The starting design was a helical minibinder of 88 residues, set against a periplasmic protein from Sulfurimonas sp., or possibly one domain of that protein.

Target sequence: MKTLLLISLITLNILFAQNTAKTNPYLHGDHFPKGYFLIPHAMPHFMHIYMKEGGSLELEDLTEKQEAIIENSFDKTPPKVMKLAKEIQALESQVVFSVIEEGKSAEALDKILNNIASKRKEMTILKIGCLNIFKSTLTPKQFNTLKALAKAQAKH

Starting binder sequence: SLRAFIERLRQALDDMDAADESGDPEALSEAARKVAYLVAFDAFFFGSDEFDEFMSLYASGRLTLEILREFAEEVIEDLEEEIAEDEQ

A model of the two together, with the target as the first chain:
Amino acid sequence: MKTLLLISLITLNILFAQNTAKTNPYLHGDHFPKGYFLIPHAMPHFMHIYMKEGGSLELEDLTEKQEAIIENSFDKTPPKVMKLAKEIQALESQVVFSVIEEGKSAEALDKILNNIASKRKEMTILKIGCLNIFKSTLTPKQFNTLKALAKAQAKH
Amino acid sequence: SLRAFIERLRQALDDMDAADESGDPEALSEAARKVAYLVAFDAFFFGSDEFDEFMSLYASGRLTLEILREFAEEVIEDLEEEIAEDEQ
């Protein structure tokens, strides 16, 4: 009885993120999420640099209003990406089931495949939006500093 | 700042442990979600190699409380090491 109660408490909504979509028994647990973005490796890590070099950007007169806008954006983005990732994986499981168990052709799966592509695009748009926040929120001088730091890190 | 991020993650972990001990499943769910979002933030914006593994476990419904804690602690250790290197 205590063991069953403990297992139920550990398997909370977020940690036991099950849905009604079919499961994929062939899934290896290392499929995600750099593969879900359309541009997985090309974008600079501006948020990492901003968080790491916040003191340097404070020397460039970073204001509390600028910090609040940026912080709000980065707090809201990961939940949206995580939701899309789960939706994509559920759709991938449906595709695998349709192919393996139902013998469906690629043409029969066109609608599901387009839905997956659309959700991968949506994830990429969210990442671009976060990068856009830096340019729109920082002054040109602050943004040029951020770009210079990103170039310096890329050489390392 | 990375220090402020680490402090947020440590606080979220402490809140999760407290919620776990309280036996309140809604409190635990909310606290665990906050930890997961911060781990995902690190991986999503910082490009952690562990991100693919973390998000795969999350998306497939295999992310347990113990596994989540291990990822969060590793994030903290890695960021603290980075801060120490930068201060040299």

All structures here were computed, and every effect on binding came from a model's assessment of the interface, with nothing measured in the laboratory.

The binder presented mainly its second and third helices. On the second, F41, F44, F45 and F46 lay against a largely nonpolar stretch of the target that included M47, F74, T77, P78 and V81. The third helix reached from the target's loop around F32 and P33 to its helical residues M82, K86 and Q89. The outer helices added salt bridges, from binder R8 to target D75 and from binder E82 and D86 to target K52. This design served as the running best at the outset, and each mutant was built on and compared with the running best of its time.

The first mutant combined F to E at position 45, F to M at position 46 and Y to N at position 58. Binder F45 had touched the target's M47, F74, T77 and C130, with a backbone hydrogen bond to H45. F46 had lain against target M47, H48 and M51, and Y58 against M82 and K86. The mutant was predicted to bind far worse and was dropped. The model could not place it reliably, so its new contacts were unknown. Burying a carboxylate among nonpolar groups is costly, which made E45 a suspect, but three aromatic rings had been lost together.

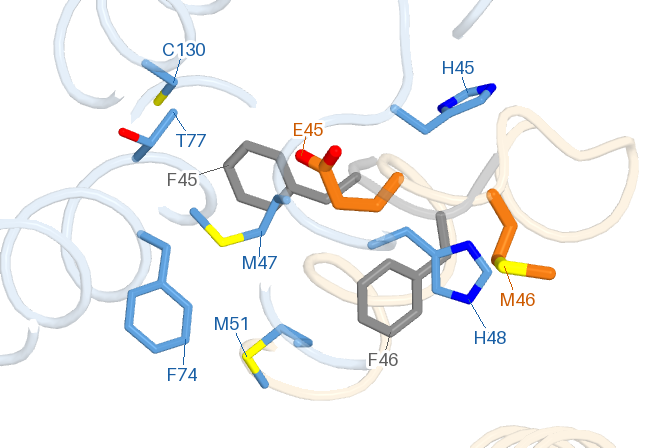
F to E at 45 and F to M at 46, overlaid on the earlier pose near target M47, H48, M51 and F74, with old side chains gray, new ones orange and target residues blue. Each close-up shows one of several predicted models, with close polar atoms joined by dashes; the text follows the consensus of the predictions, so the two can differ.

The next swap was A to Q at position 36, where the alanine had only grazed target M82. Predicted affinity decreased, and the starting design stayed. Again no dependable pose emerged. Since this swap came alone, the loss belonged to it, and one reading was that a long polar side chain fitted poorly in the space beside the methionine.

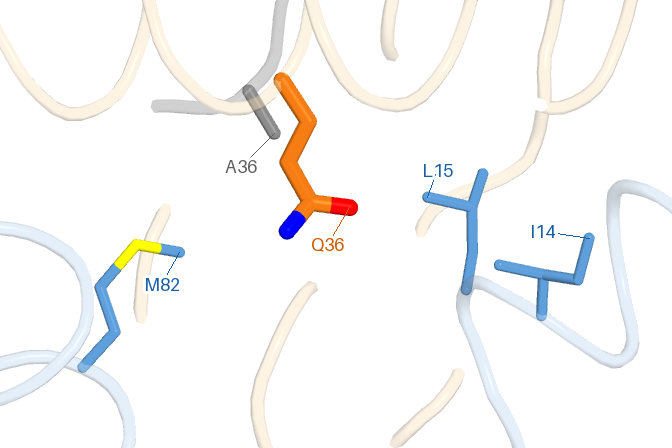
A to Q at 36, with target I14, L15 and M82.

Two swaps followed together, F to Q at position 41 and M to L at position 55. The phenylalanine had contacted target M47, F74 and P78, and the methionine target F32, P33 and M82. This pair was expected to enhance affinity, and it became the running best. The binder shifted on the target. Q41 remained against F74 and P78 while forming hydrogen bonds to the backbone of F74 and to D75, and L55 settled against target Y36, M82 and A85. An amide can satisfy polar groups that a phenyl ring cannot, and leucine offers a compact nonpolar surface. Either could have helped, as could the shift itself.

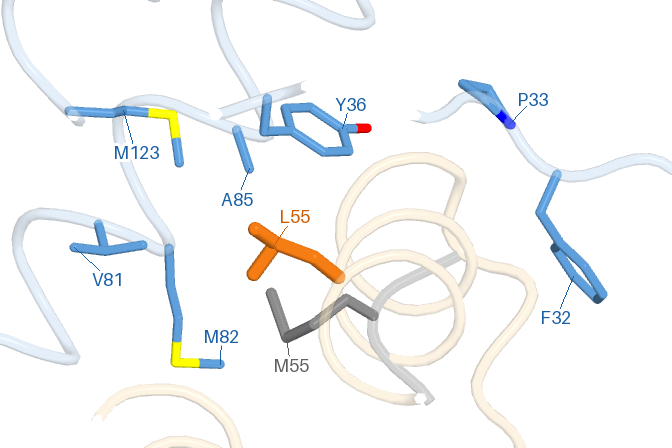
M to L at 55, with target F32, P33, Y36, M82 and A85.

Then came Y to Q at position 37, replacing a ring that had rested on target P79 and M82. Predicted affinity was essentially unchanged, and the swap was not kept. The glutamine made a hydrogen bond to the backbone of target D75, and the pose moved, so that binder F44 exchanged target T77 and K127 for P33, P78 and M82. Gains and losses seemed to cancel, suggesting that this position did not require a ring.

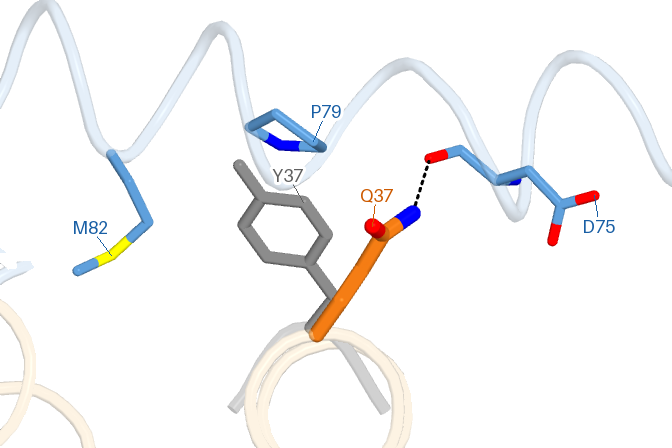
Y to Q at 37, with target D75, P79 and M82.

Another single swap was F to W at position 5, whose phenylalanine now touched target F74. The mutant was predicted to bind about as well as the running best, which stayed in place. Tryptophan reached target M51 as well as F74, but the salt bridge from binder R8 to target D75 disappeared. The larger ring was apparently accommodated with no net benefit.

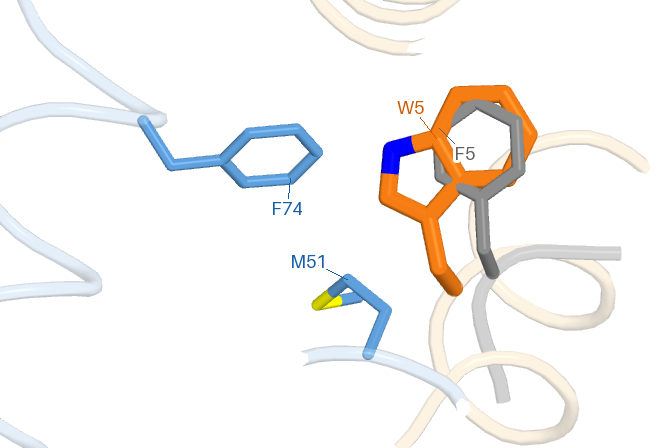
F to W at 5, with target M51 and F74.

The sixth mutant carried S to Q at position 1 and L to V at position 57. The serine had brushed target M51 and E53, and the leucine had lain against target F32. It was predicted to bind worse and was set aside. Q1 gained contact with target Y50 and M51, whereas the shorter V57 made no lasting contact. Binder R8 also lost its salt bridge, and binder E82 its packing against target H48. Extra contact at the chain's tip may have been too little to offset these losses.

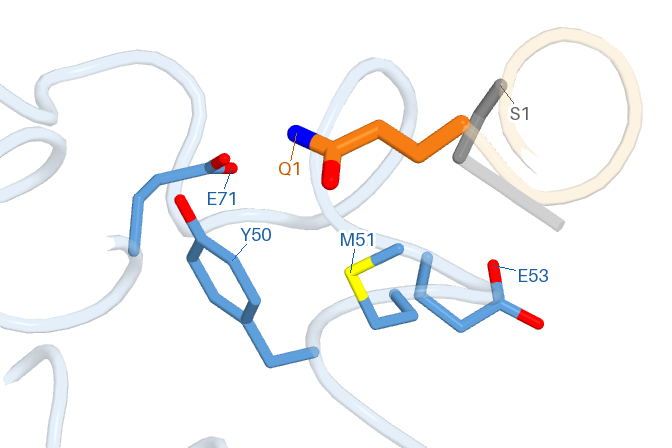
S to Q at 1, with target Y50, M51 and E53.

Next was A to V at position 40, where the alanine had touched target M82. Predicted affinity increased greatly, and this mutant became the running best. Valine contacted target P78 and V81 as well as M82, while nearby binder F44 gained target L126, and F45 traded P78 for T77. With only one swap, the credit was clear. The likely explanation was that valine's two additional methyl groups filled a nonpolar hollow that alanine had left partly empty.

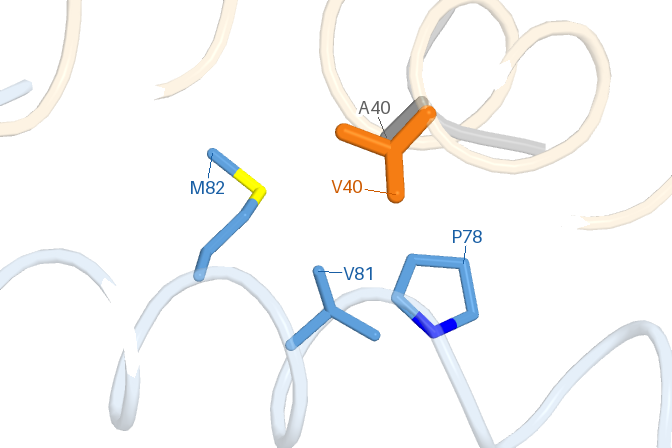
A to V at 40, with target P78, V81 and M82.

The following mutant combined R to E at position 33, Y to F at position 58 and A to V at position 59. The arginine had been in marginal contact with target L15. The tyrosine had touched target F16, M82 and K86, and the alanine A85, K86 and Q89. These swaps were expected to reduce affinity sharply and were discarded. E33 had no persistent partner, but F58 and V59 kept the same neighbors as before, so the contacts did not explain the loss. The charge reversal, the missing hydroxyl and the added bulk at 59 all remained candidates.

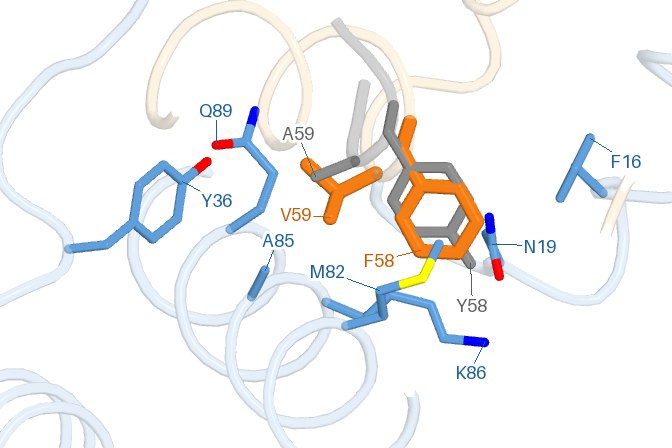
A to V at 59 and Y to F at 58, with target F16, M82, A85, K86 and Q89.

F to W at position 5 was then paired with A to H at position 59. The old residues had contacted target F74 and the A85, K86 and Q89 patch, respectively. This mutant was predicted to bind far worse, and neither swap was retained. Its placement was too uncertain to read. Because tryptophan alone had been neutral in an earlier background, suspicion fell on histidine, which may have been too large to sit against the target helix.

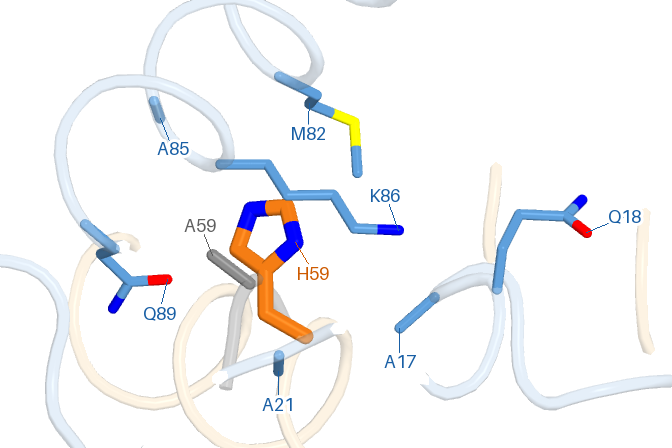
A to H at 59, with target M82, A85, K86 and Q89.

The tenth mutant had L to M at position 2, F to L at position 5 and F to Y at position 44. L2 had touched target H48, M51 and K52, with a backbone hydrogen bond to M51, and F5 had touched F74. F44 had sat among target F37, T77, V81, L126 and K127. Predicted affinity decreased steeply, leaving the running best unchanged. M2 lost H48 and the backbone bond, L5 contacted M51 in place of F74, and Y44 lost L126, although it hydrogen bonded to the backbone of K127. Binder F45 and F46 also shed contacts. The nonpolar core seemed to have loosened, through no identifiable single swap.

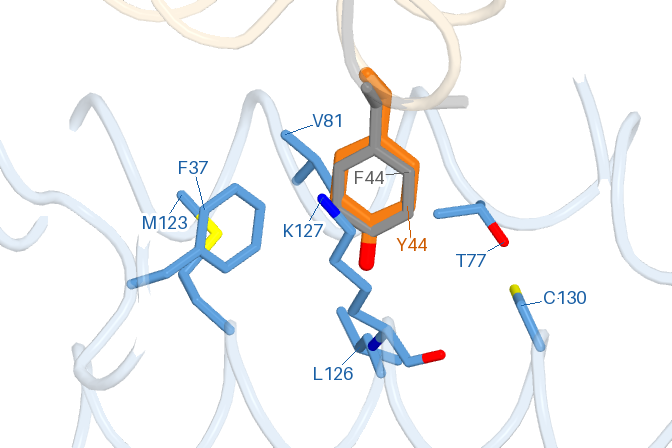
F to Y at 44, with target F37, T77, V81, L126 and K127.

Another combination was L to R at position 2, F to I at position 45 and D to Y at position 52. L2 had lain by target H48, M51 and K52, and F45 among M47, F74, T77 and C130. Binder D52 had contacted target K34 and Y36 and hydrogen bonded to the backbone of G35. The set was expected to reduce affinity greatly and was rejected. No trustworthy pose was found. Plausibly, arginine was repelled by target K52, isoleucine could not fill the ring's space, or tyrosine disrupted the aspartate's fit to the loop.

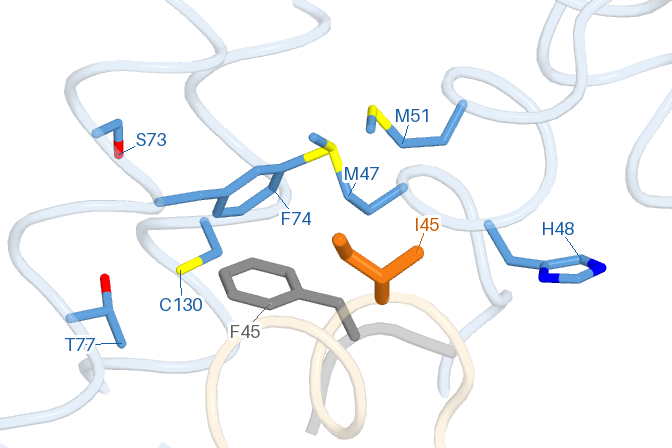
F to I at 45, with target M47, F74, T77 and C130.

L to Y at position 2 came next, together with A to E at position 59. The leucine had held its place against target H48, M51 and K52, and the alanine against A85, K86 and Q89. The mutant was predicted to bind much worse and was not carried forward. The model again settled on no clear arrangement. Glutamate might have paired with target K86, yet valine, histidine and glutamate at 59 had all accompanied large predicted losses. That pattern suggested limited room, though none was tested alone.

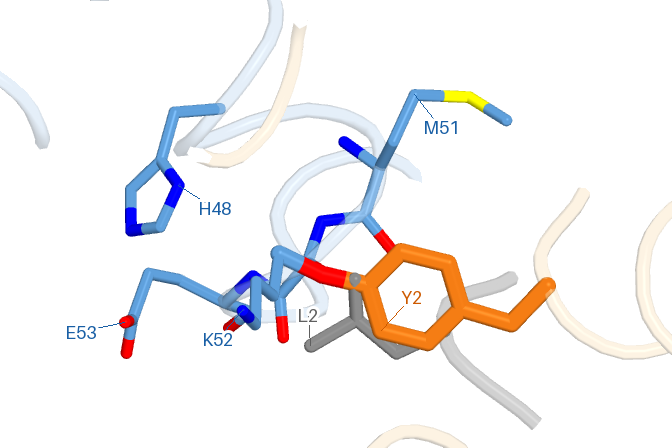
L to Y at 2, with target H48, M51 and K52.

The thirteenth mutant joined S to P at position 29, S to I at position 56 and E to D at position 82. S29 had skimmed target T11 and L15, and S56 had touched F32 and hydrogen bonded to Y36. Binder E82 had made a hydrogen bond to target H48 and a salt bridge to K52. Predicted affinity decreased by a wide margin, and the swaps were dropped. P29 contacted L15, I56 lay against P33 and Y36 without the hydrogen bond, and the shorter D82 kept its bond to H48 but lost K52. The missing polar interactions may have mattered, and proline can also strain a helix.

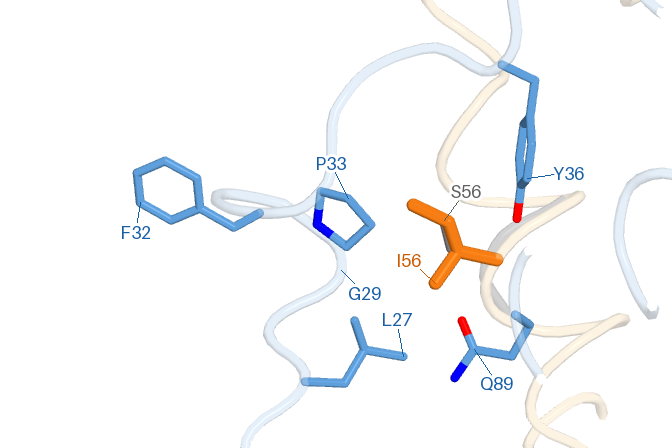
S to I at 56, with target F32, P33 and Y36.

Then F to G at position 44 was combined with G to H at position 47. The phenylalanine had occupied the site lined by target F37, T77, V81, L126 and K127, while the loop glycine had scarcely reached target H45. This mutant was predicted to bind worse, so the running best stood. G44 retained only a faint contact with K127. Binder H47 touched target P40 and hydrogen bonded to its backbone, but binder Q41 lost its hydrogen bonds. The new loop contact probably could not compensate for an emptied nonpolar site.

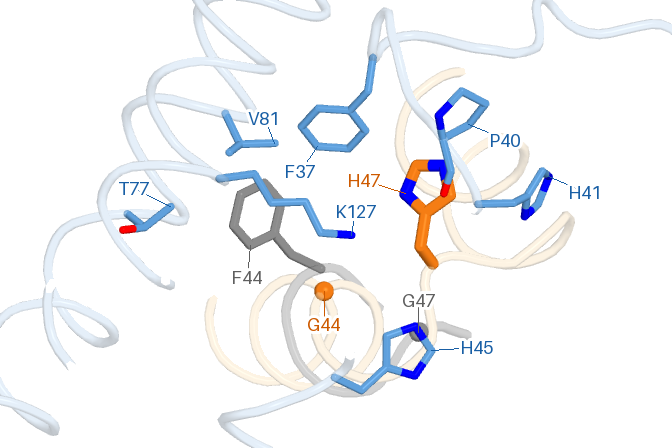
F to G at 44 and G to H at 47, with target F37, P40, H45, T77, V81 and K127.

The next mutant comprised D to E at position 20, R to A at position 33 and Y to Q at position 37. D20 and R33 had only grazed target S8 and L15, respectively, while Y37 had rested on P78, P79 and M82. Predicted affinity increased, and all three swaps entered the running best. E20 still just reached S8, A33 made no regular contact, and Q37 stayed against P79 and M82. Binder F45 regained target P78, while S56 lost its hydrogen bond to Y36. These contacts offered no clear explanation. Glutamine at 37 had been neutral alone, so the gain may have depended on its companions or on the valine now at 40.

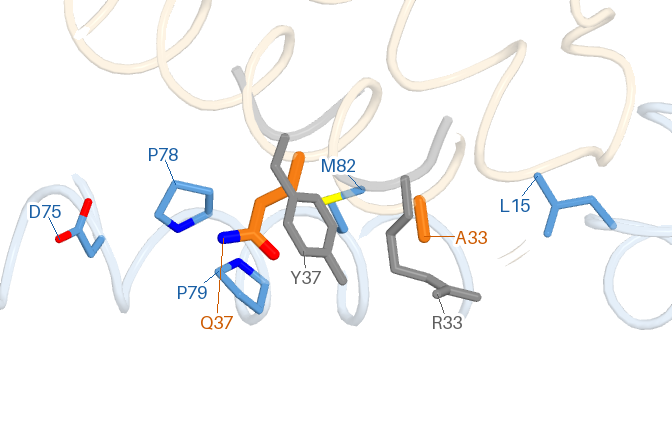
Y to Q at 37 and R to A at 33, with target L15, P78, P79 and M82.

A further mutant brought Q to D at position 11, S to N at position 56 and A to E at position 84. Of the old residues, only the serine had a steady partner, target F32. The combination was expected to reduce affinity and was not adopted. N56 exchanged F32 for contact and a hydrogen bond with target Y36, while D11 and E84 stayed clear of the target. Losing F32 may have counted, as it also happened with isoleucine, but the added negative charges could have acted indirectly.

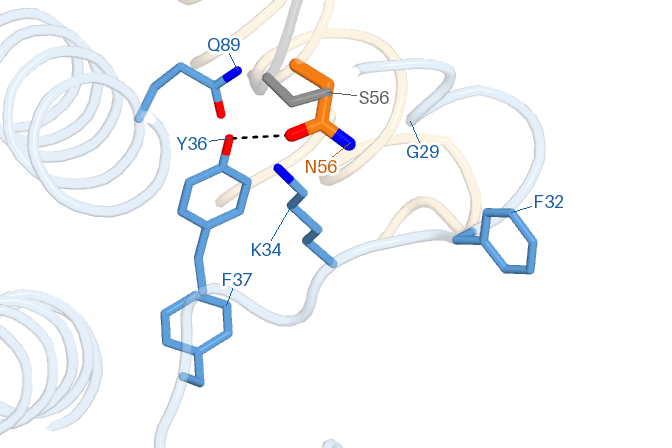
S to N at 56, with target F32 and Y36.

The best design overall was therefore the fifteenth mutant, predicted to bind far better than the start, with a confidently modelled interface. It carried D to E at position 20, R to A at position 33, Y to Q at position 37, A to V at position 40, F to Q at position 41 and M to L at position 55.

Final binder sequence: SLRAFIERLRQALDDMDAAEESGDPEALSEAAAKVAQLVVQDAFFFGSDEFDEFLSLYASGRLTLEILREFAEEVIEDLEEEIAEDEQ

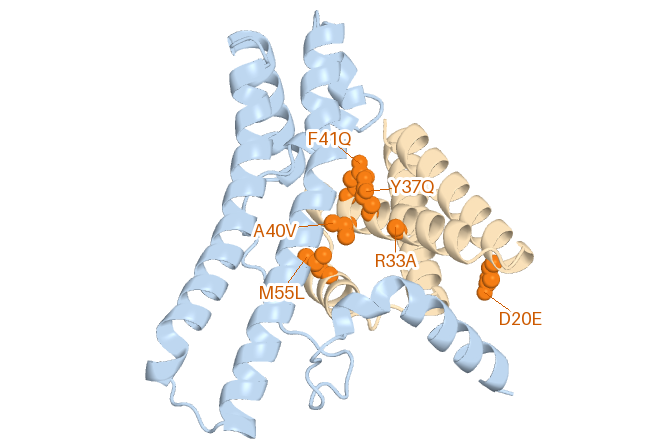
The whole final complex, with the target pale blue, the binder pale orange and the side chains that differ from the start as orange spheres.

For this target, the predictions favored a closely fitted nonpolar core on the binder's second helix. The clearest evidence was for valine at 40, against target P78, V81 and M82. Beside it, the best design kept phenylalanines at 44, 45 and 46, covering the surface formed by target M47, F74, T77, L126 and C130. Glutamine at 41, bonding to target F74 and D75, and leucine at 55, against V81, M82 and A85, were favored as a pair, while position 37 accepted either tyrosine or glutamine.

Around that core, the predictions favored keeping leucine at 2 near target M51, aspartate at 52 against the backbone of target G35 to F37, serine at 56 by F32, tyrosine at 58 and a small alanine at 59 near K86, and glutamate at 82 within reach of target K52. They argued against glutamine at 36 and, less firmly because those swaps came in groups, against replacing the core rings, enlarging position 59 or shortening the acid at 82.